Engineer: The target is a DUF302 domain-containing protein from Halomonas: MRPFYGLGIAVLGGLLSQPVLAERDNGIEHVTSDSAYSTVVRQLNTALEDNGLNIMATVNHGQNAANNDLELPSTMTFIFGNPKAGTPMMQCQGSVALDLPQKMVVRETDDGVRLEWNDPHYLAERHGLEECDLPLDNVADVLRDVAESAAQ

The starting minibinder, 64 residues long, is: MKLTIDEALAIMEKYSLENPKDPEGGQELFEAFAEMYKNGELDADEKEMKFLYSFFKQNYPDAQ

Folding the sequences together gives this model.
């Protein structure tokens, strides 16, 4: 039997004591709000401005769907950034520009209005930023604070 | 009893989803809220009214 595949796995003999990294999270952070969708959108706009984040664009996916006779729960993407944070990331690995500026989604769900964003640590792993001295914890904290303010 | 900014936003959202191909109607709705604001019938400040306008434009991106 090849011990390095999950083949012995099953019988498996519980078999592996090593940490399982094969199932990683998808890097999506979220909070949920009981406030109405349009209220959360307004509050997110305010929270971004109050944190000095420039709103560069919004994409109203829900309205775009409605304009094309398609069904989608209310959904808006905010695209925002701060060059002081994003430029050092791109200097570290240029490929991170694929995932910048940062984004936050507001969308209606059966369980309330959901705000979602990319975990900066997930993006750092994706693009190989771990070796650079980047303030990823601070970025993650600001994004969560913004989302929590918007969710109130 | 004034209408709140969040009530106005909810009304705008509902209208734009129900009438997606009517930017003129959406603009008329926004203009009605702007008149209410001028008359003290909408509980909002200038920043909130600017947001209501931007929200209308997000719902009707091809509107004038």
């Amino acid at each position: 039997m090849r011990p390095f595949y999950g083949l012995g796995i099953a019988v498996l003999g519980g078999l592996l004591s090593q940490p399982v990294l094969a199932e990683r999270d998808n890097g999506i952070e979220h909070v949920t709000s009981d406030s109405a969708y349009s209220t959360v959108v307004r509050q997110l706009n305010t929270a971004l401005e109050d944190n000095g984040l420039n709103i560069m664009a919004t994409v109203n996916h829900g309205q775009n769907a409605a304009n094309n006779d398609l069904e989608l729960p209310s959904t808006m993407t905010f695209i925002f950034g701060n060059p002081k944070a994003g430029t050092p990331m791109m200097q570290c690995q240029g490929s991170v520009a694929l995932d910048l500026p940062q984004k936050m989604v507001v969308r209606e769900t059966d369980d309330g209005v959901r705000l979602e964003w990319n975990d900066p640590h997930y993006l750092a792993e994706r693009h190989g930023l771990e070796e650079c001295d980047l303030p990823l914890d601070n970025v993650a904290d600001v994004l969560r604070d913004v989302a929590e303010s918007a969710a109130q | 009893m004034k209408l709140t900014i969040d009530e106005a936003l909810a009304i705008m959202e509902k209208y734009s989803l129900e009438n997606p191909k009517d930017p003129e109607g959406g603009q008329e709705l926004f203009e009605a809220f702007a008149e209410m604001y001028k008359n003290g019938e909408l509980d909002a400040d200038e920043k909130e009214m600017k947001f209501l306008y931007s929200f209308f434009k997000q719902n009707y991106p091809d509107a004038q």

Where do they meet?

Analyst: Binder helices 1 and 3 face a helical stretch of the target that includes Y37, S38, V41, R42 and N45. The site continues across target strand residues T58, N60 and M76 to Q63, A66, N67 and D69, near a binder loop. All structures and outcomes here are computed predictions, judged at the interface rather than measured.

Engineer: What happens with K14Q and N59Y?

Analyst: Binder K14 has no lasting contact, while N59 hydrogen-bonds to target N60 and Q63. Predicted binding is weaker, so the starting design stays. Y59 rests against both but loses the N60 bond, and binder S16 loses a bond to target Q63. Tyrosine may be too bulky for this polar network.

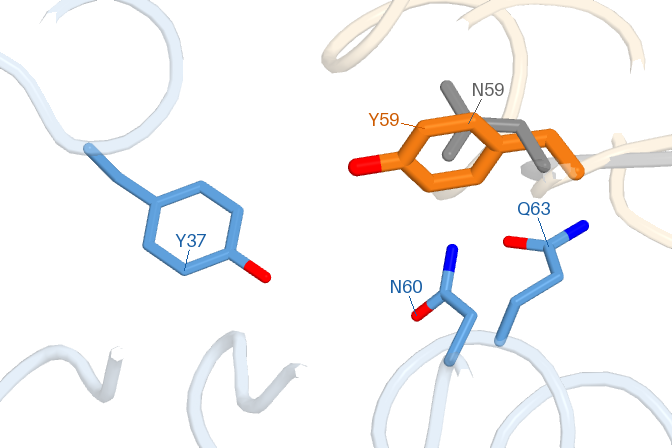
N59Y beside target Y37, N60 and Q63, with the old side chain gray, the new one orange and target residues blue. Dashes in these pictures mark polar contacts in a single prediction; a bond that most other predictions lack is treated as absent in the text.

Engineer: And L17K with E18A?

Analyst: Binder L17 only grazes target G62, Q63, A66 and S74, and E18 has no regular partner. The pair comes out ahead in the prediction and is kept. K17 hydrogen-bonds to the backbone of target L72, while A18 stays unengaged. Lysine's amine plausibly suits exposed backbone, though neither change is isolated.

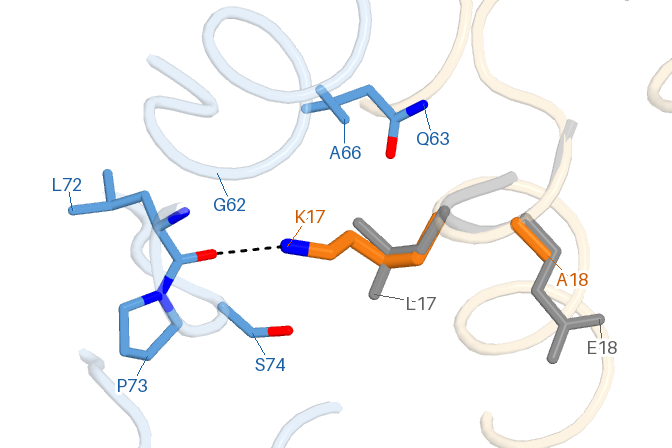
L17K and E18A, with target Q63, A66, L72 and S74.

Engineer: What about I5Q and F51L?

Analyst: Both binder residues lie against target R42, with F51 also covering V41 and N45. Predicted binding is far weaker than for the best design so far. The binder cannot be placed reliably, perhaps because it offers less nonpolar surface to that helix.

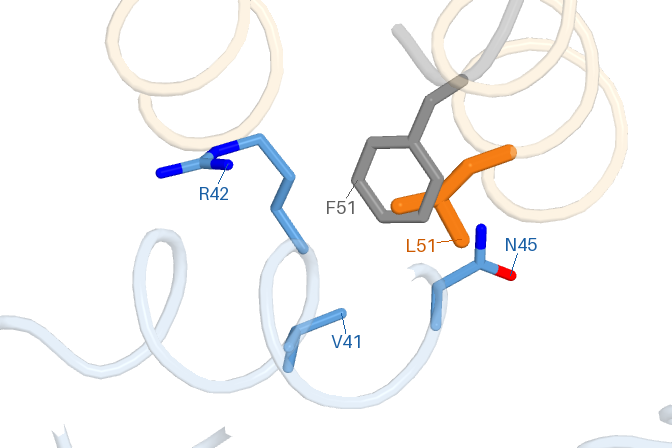
F51L near target V41, R42 and N45.

Engineer: How does S54K fare?

Analyst: Binder S54 has no steady partner. Predicted binding is stronger, and the change carries forward. K54 hydrogen-bonds to target N45, probably through its longer reach, although binder K47 loses its salt bridge to target E49.

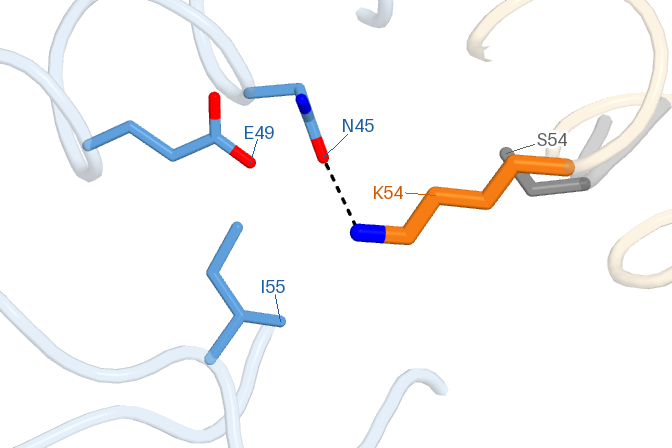
S54K near target N45, E49 and I55.

Engineer: And E28K?

Analyst: Binder E28, on helix 2, makes no lasting target contact. The prediction hardly moves, so E28 stays. Lysine finds no partner either, which may be why reversing the charge matters little.

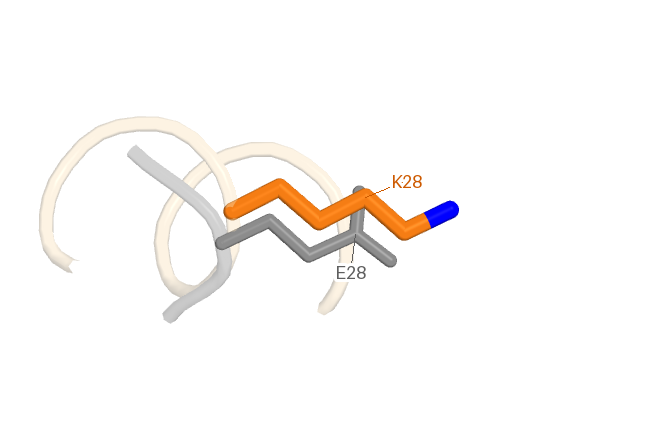
E28K, with no target residue close enough to show.

Engineer: What do K21R and Q58W do?

Analyst: Binder K21 touches target N67 and forms a salt bridge with D69. Binder Q58 lies against target T58 and M76, with a backbone hydrogen bond to N60. This trial comes out far behind in the prediction, with no dependable binding arrangement. Tryptophan could crowd the strands, but arginine may contribute too.

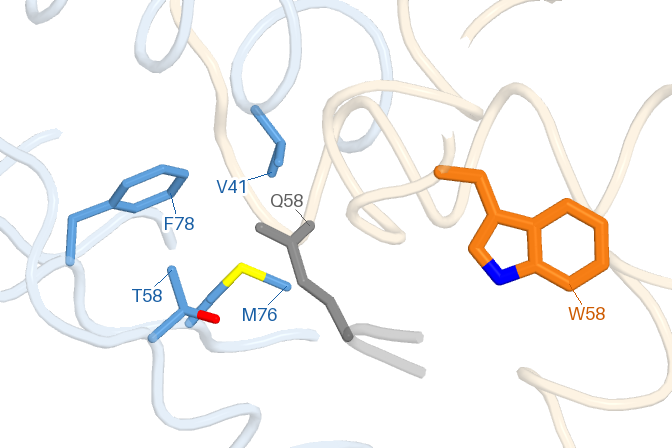
Q58W laid onto the earlier design's pose, near target V41, T58, M76 and F78.

Engineer: And K54E?

Analyst: Binder K54 hydrogen-bonds to target N45. With glutamate, predicted binding is weaker, so lysine remains. E54 holds no steady contact. It is shorter, and its negative charge may be unwelcome near target E49.

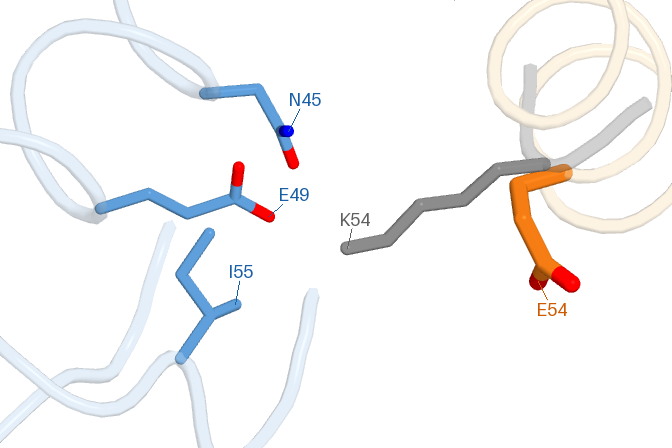
K54E near target N45, E49 and I55.

Engineer: What about D6N, K17D and F51M together?

Analyst: Binder D6 touches target T39 and pairs with R42, binder K17 bonds to target L72, and binder F51 covers target V41, R42 and N45. Predicted binding is much weaker, and the binder's position becomes uncertain. Neutralizing one charge, reversing another or removing the aromatic ring could each be responsible.

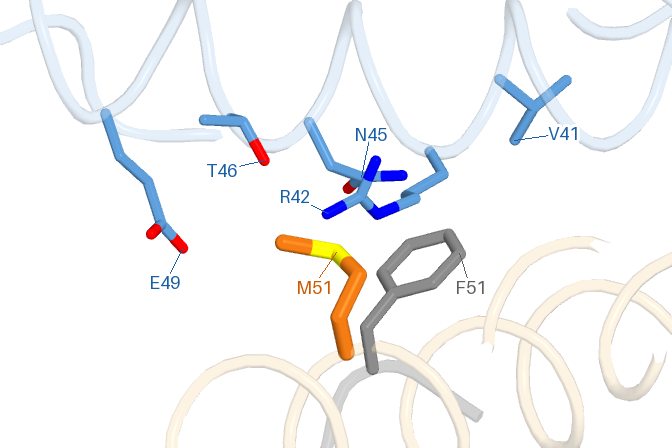
F51M near target V41, R42 and N45.

Engineer: And L9T with F51Y?

Analyst: Binder L9 and F51 both lean on target R42, and F51 also meets V41 and N45. The pair falls far behind in the prediction. T9 touches target S38 instead, Y51 loses target V41, and the hydrogen bonds from binder A10 and K54 disappear. The added hydroxyls may disturb a fit that favors nonpolar groups.

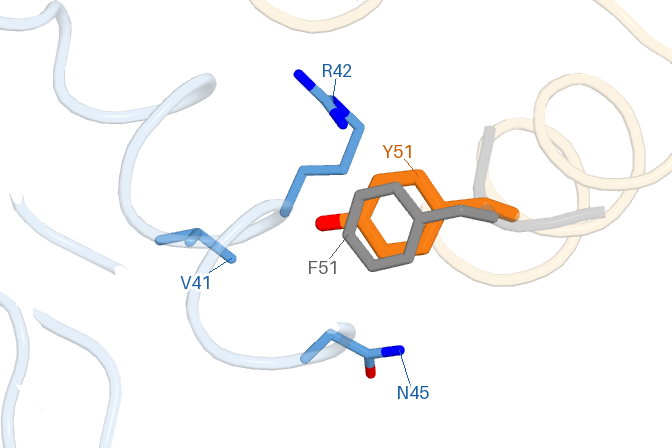
F51Y near target V41, R42 and N45.

Engineer: What does D62E do?

Analyst: Binder D62, in a loop, just brushes target N67. Predicted binding is about the same, and the change is not kept. E62 has no lasting contact, suggesting a peripheral position.

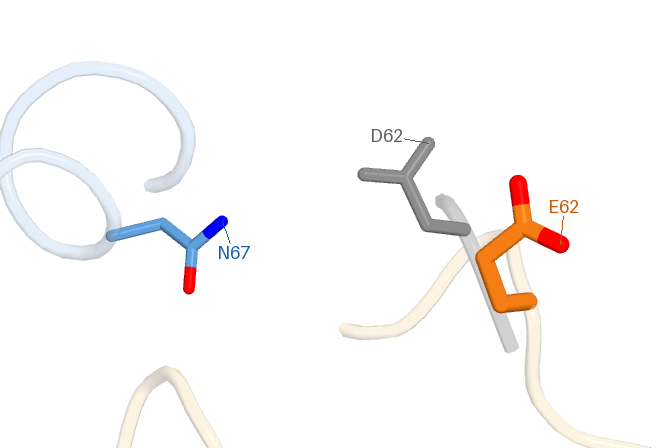
D62E near target N67.

Engineer: How about S16Q and N59S?

Analyst: Both binder residues have backbone hydrogen bonds with target Q63, and N59 also bonds to target N60. Predicted binding is far weaker. Q16 keeps its bond, while S59 keeps the N60 bond but merely touches Q63. Binder Q58 also loses its bond to target N60, so a loosened polar network is a plausible cause.

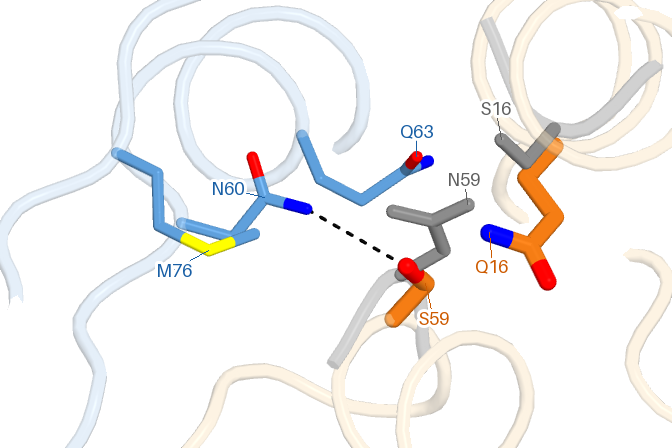
N59S and S16Q near target N60, Q63 and M76.

Engineer: And A10P, F51H and F55R?

Analyst: Binder A10 has a backbone hydrogen bond with target S38, and the phenylalanines together cover target S38, V41, R42 and N45. In the prediction this trial lands far behind, without a trustworthy placement. Proline may distort helix 1, while histidine and arginine probably suit the surface around V41 poorly.

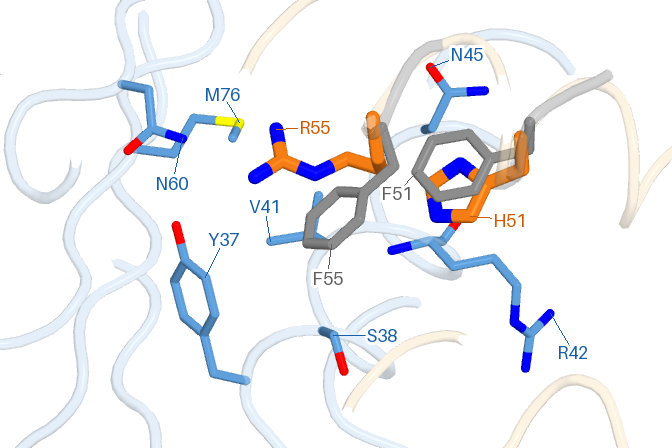
F51H and F55R laid onto the earlier design's pose, near target S38, V41, R42 and N45.

Engineer: What about K17H with E48Y?

Analyst: Binder K17 bonds to the backbone of target L72, and binder E48 skims target R42. Predicted binding is much weaker, and no reliable complex emerges. Histidine may lack lysine's reach and charge, and tyrosine removes a negative charge near R42, but their effects cannot be separated.

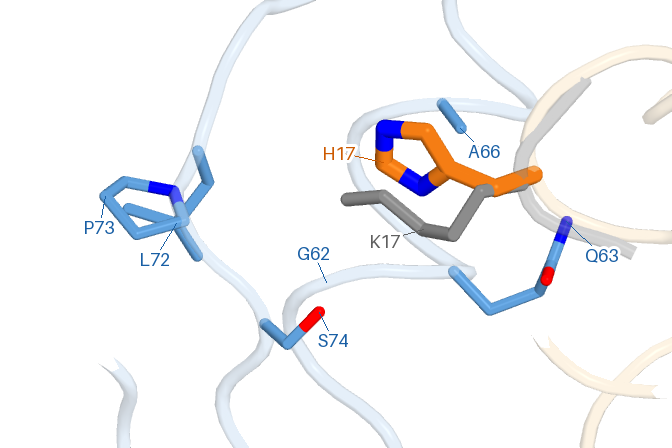
K17H near target Q63, A66, L72 and S74.

Engineer: And E13H, F30Y and Q58L?

Analyst: Binder E13 touches target Y37 and hydrogen-bonds to S74. Binder F30 has no steady target partner, and binder Q58 meets target T58, M76 and N60. The combination comes out ahead in the prediction and becomes the best design so far.

H13 and L58 preserve the old contacts, and Y30 stays unengaged. Binder K17 trades its L72 bond for a salt bridge with target E108, and binder E48 gains one with target R42. Leucine may suit the nonpolar M76, and histidine the Y37 ring, but no single change can take the credit.

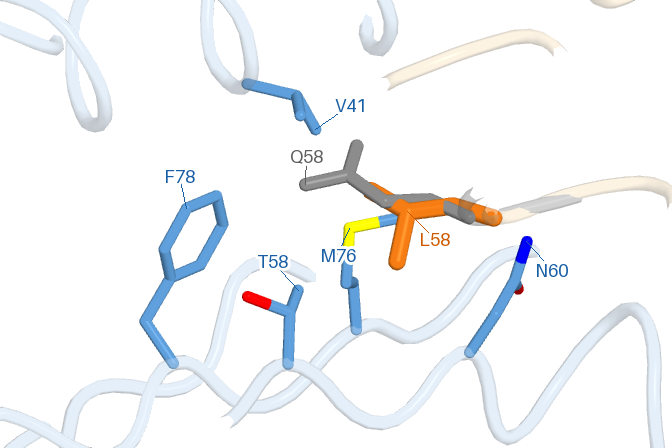
Q58L near target T58, N60, M76 and F78.

Engineer: What happens with D6E and L9M?

Analyst: Binder D6 touches target T39 and forms a salt bridge with R42, which binder L9 also contacts. Predicted binding is far weaker. Yet those contacts survive, and M9 adds target S38, though binder N59 loses its backbone bond with target Q63. Longer side chains might shift the helix, but the contacts do not explain so large a drop.

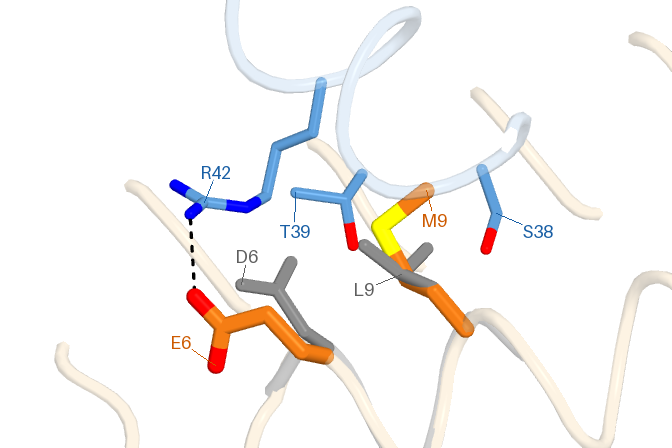
D6E and L9M near target S38, T39 and R42.

Engineer: And P20M?

Analyst: Binder P20, in a loop, sits against target A66. Methionine comes out behind in the prediction. It keeps A66 and adds a backbone hydrogen bond with target Q63, but binder S16 and N59 lose theirs. Proline's rigidity may help keep this region aligned.

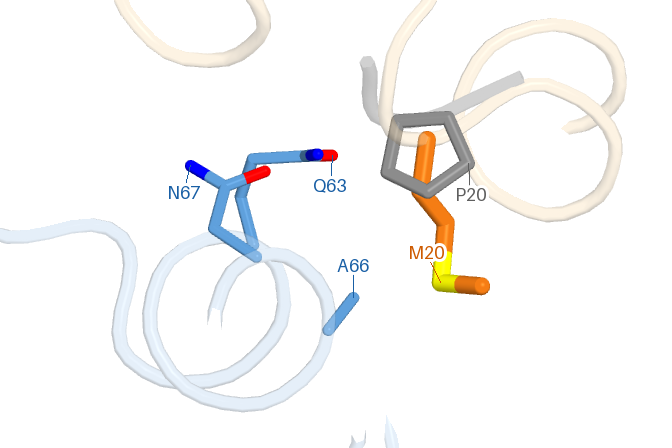
P20M near target Q63, A66 and N67.

Engineer: What about A10L?

Analyst: Binder A10 has a backbone hydrogen bond with target S38. The prediction is essentially level, so alanine stays. L10 keeps that bond, which presumably depends little on side-chain size, while binder E48 loses its salt bridge to target R42.

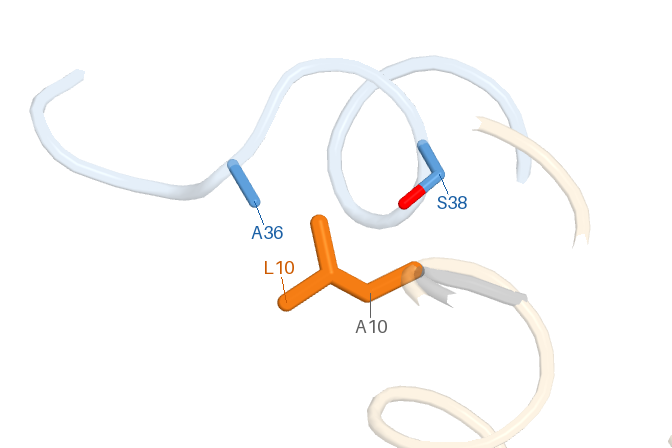
A10L near target A36 and S38.

Engineer: Which design is best overall?

Analyst: The one carrying E13H, L17K, E18A, F30Y, S54K and Q58L. Its interface is confidently modelled, and its predicted binding is far stronger than the starting design's: MKLTIDEALAIMHKYSKANPKDPEGGQELYEAFAEMYKNGELDADEKEMKFLYKFFKLNYPDAQ

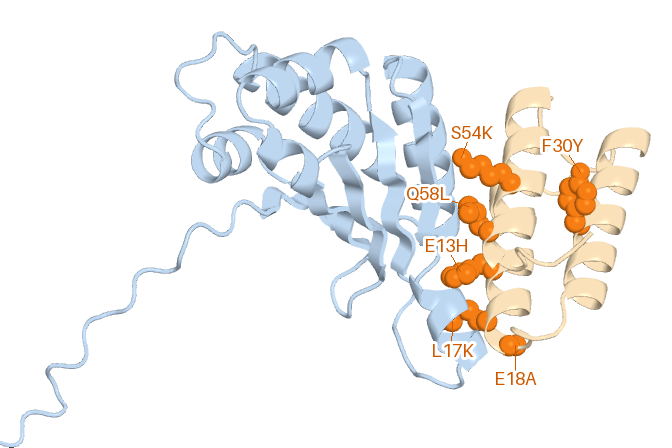
The final complex, with the target pale blue, the binder pale orange and side chains that differ from the start as orange spheres.

Engineer: So what does this target want from a binder?

Analyst: The predictions favor nonpolar cover over target S38, V41 and R42, supplied by binder I5, L9, F51 and F55, with acidic D6 and E48 pairing with R42. Every trial replacing F51 falls far behind, though always alongside other changes. At binder position 54, lysine reaches target N45 and is favored over serine or glutamate.

Across the rest of the site, they favor binder S16 and N59 for hydrogen bonds around target N60 and Q63, rigid P20 against target A66, and positive K21 beside target D69. Binder K17 near target E108, H13 against target Y37 and L58 against target M76 also belong, although their support comes from combined changes.

The predictions argue against an acid at binder position 54 or methionine at 20. Less certainly, they discourage large aromatics at 58 and 59, replacing L9 or the interface phenylalanines, and removing the positive charge at 17.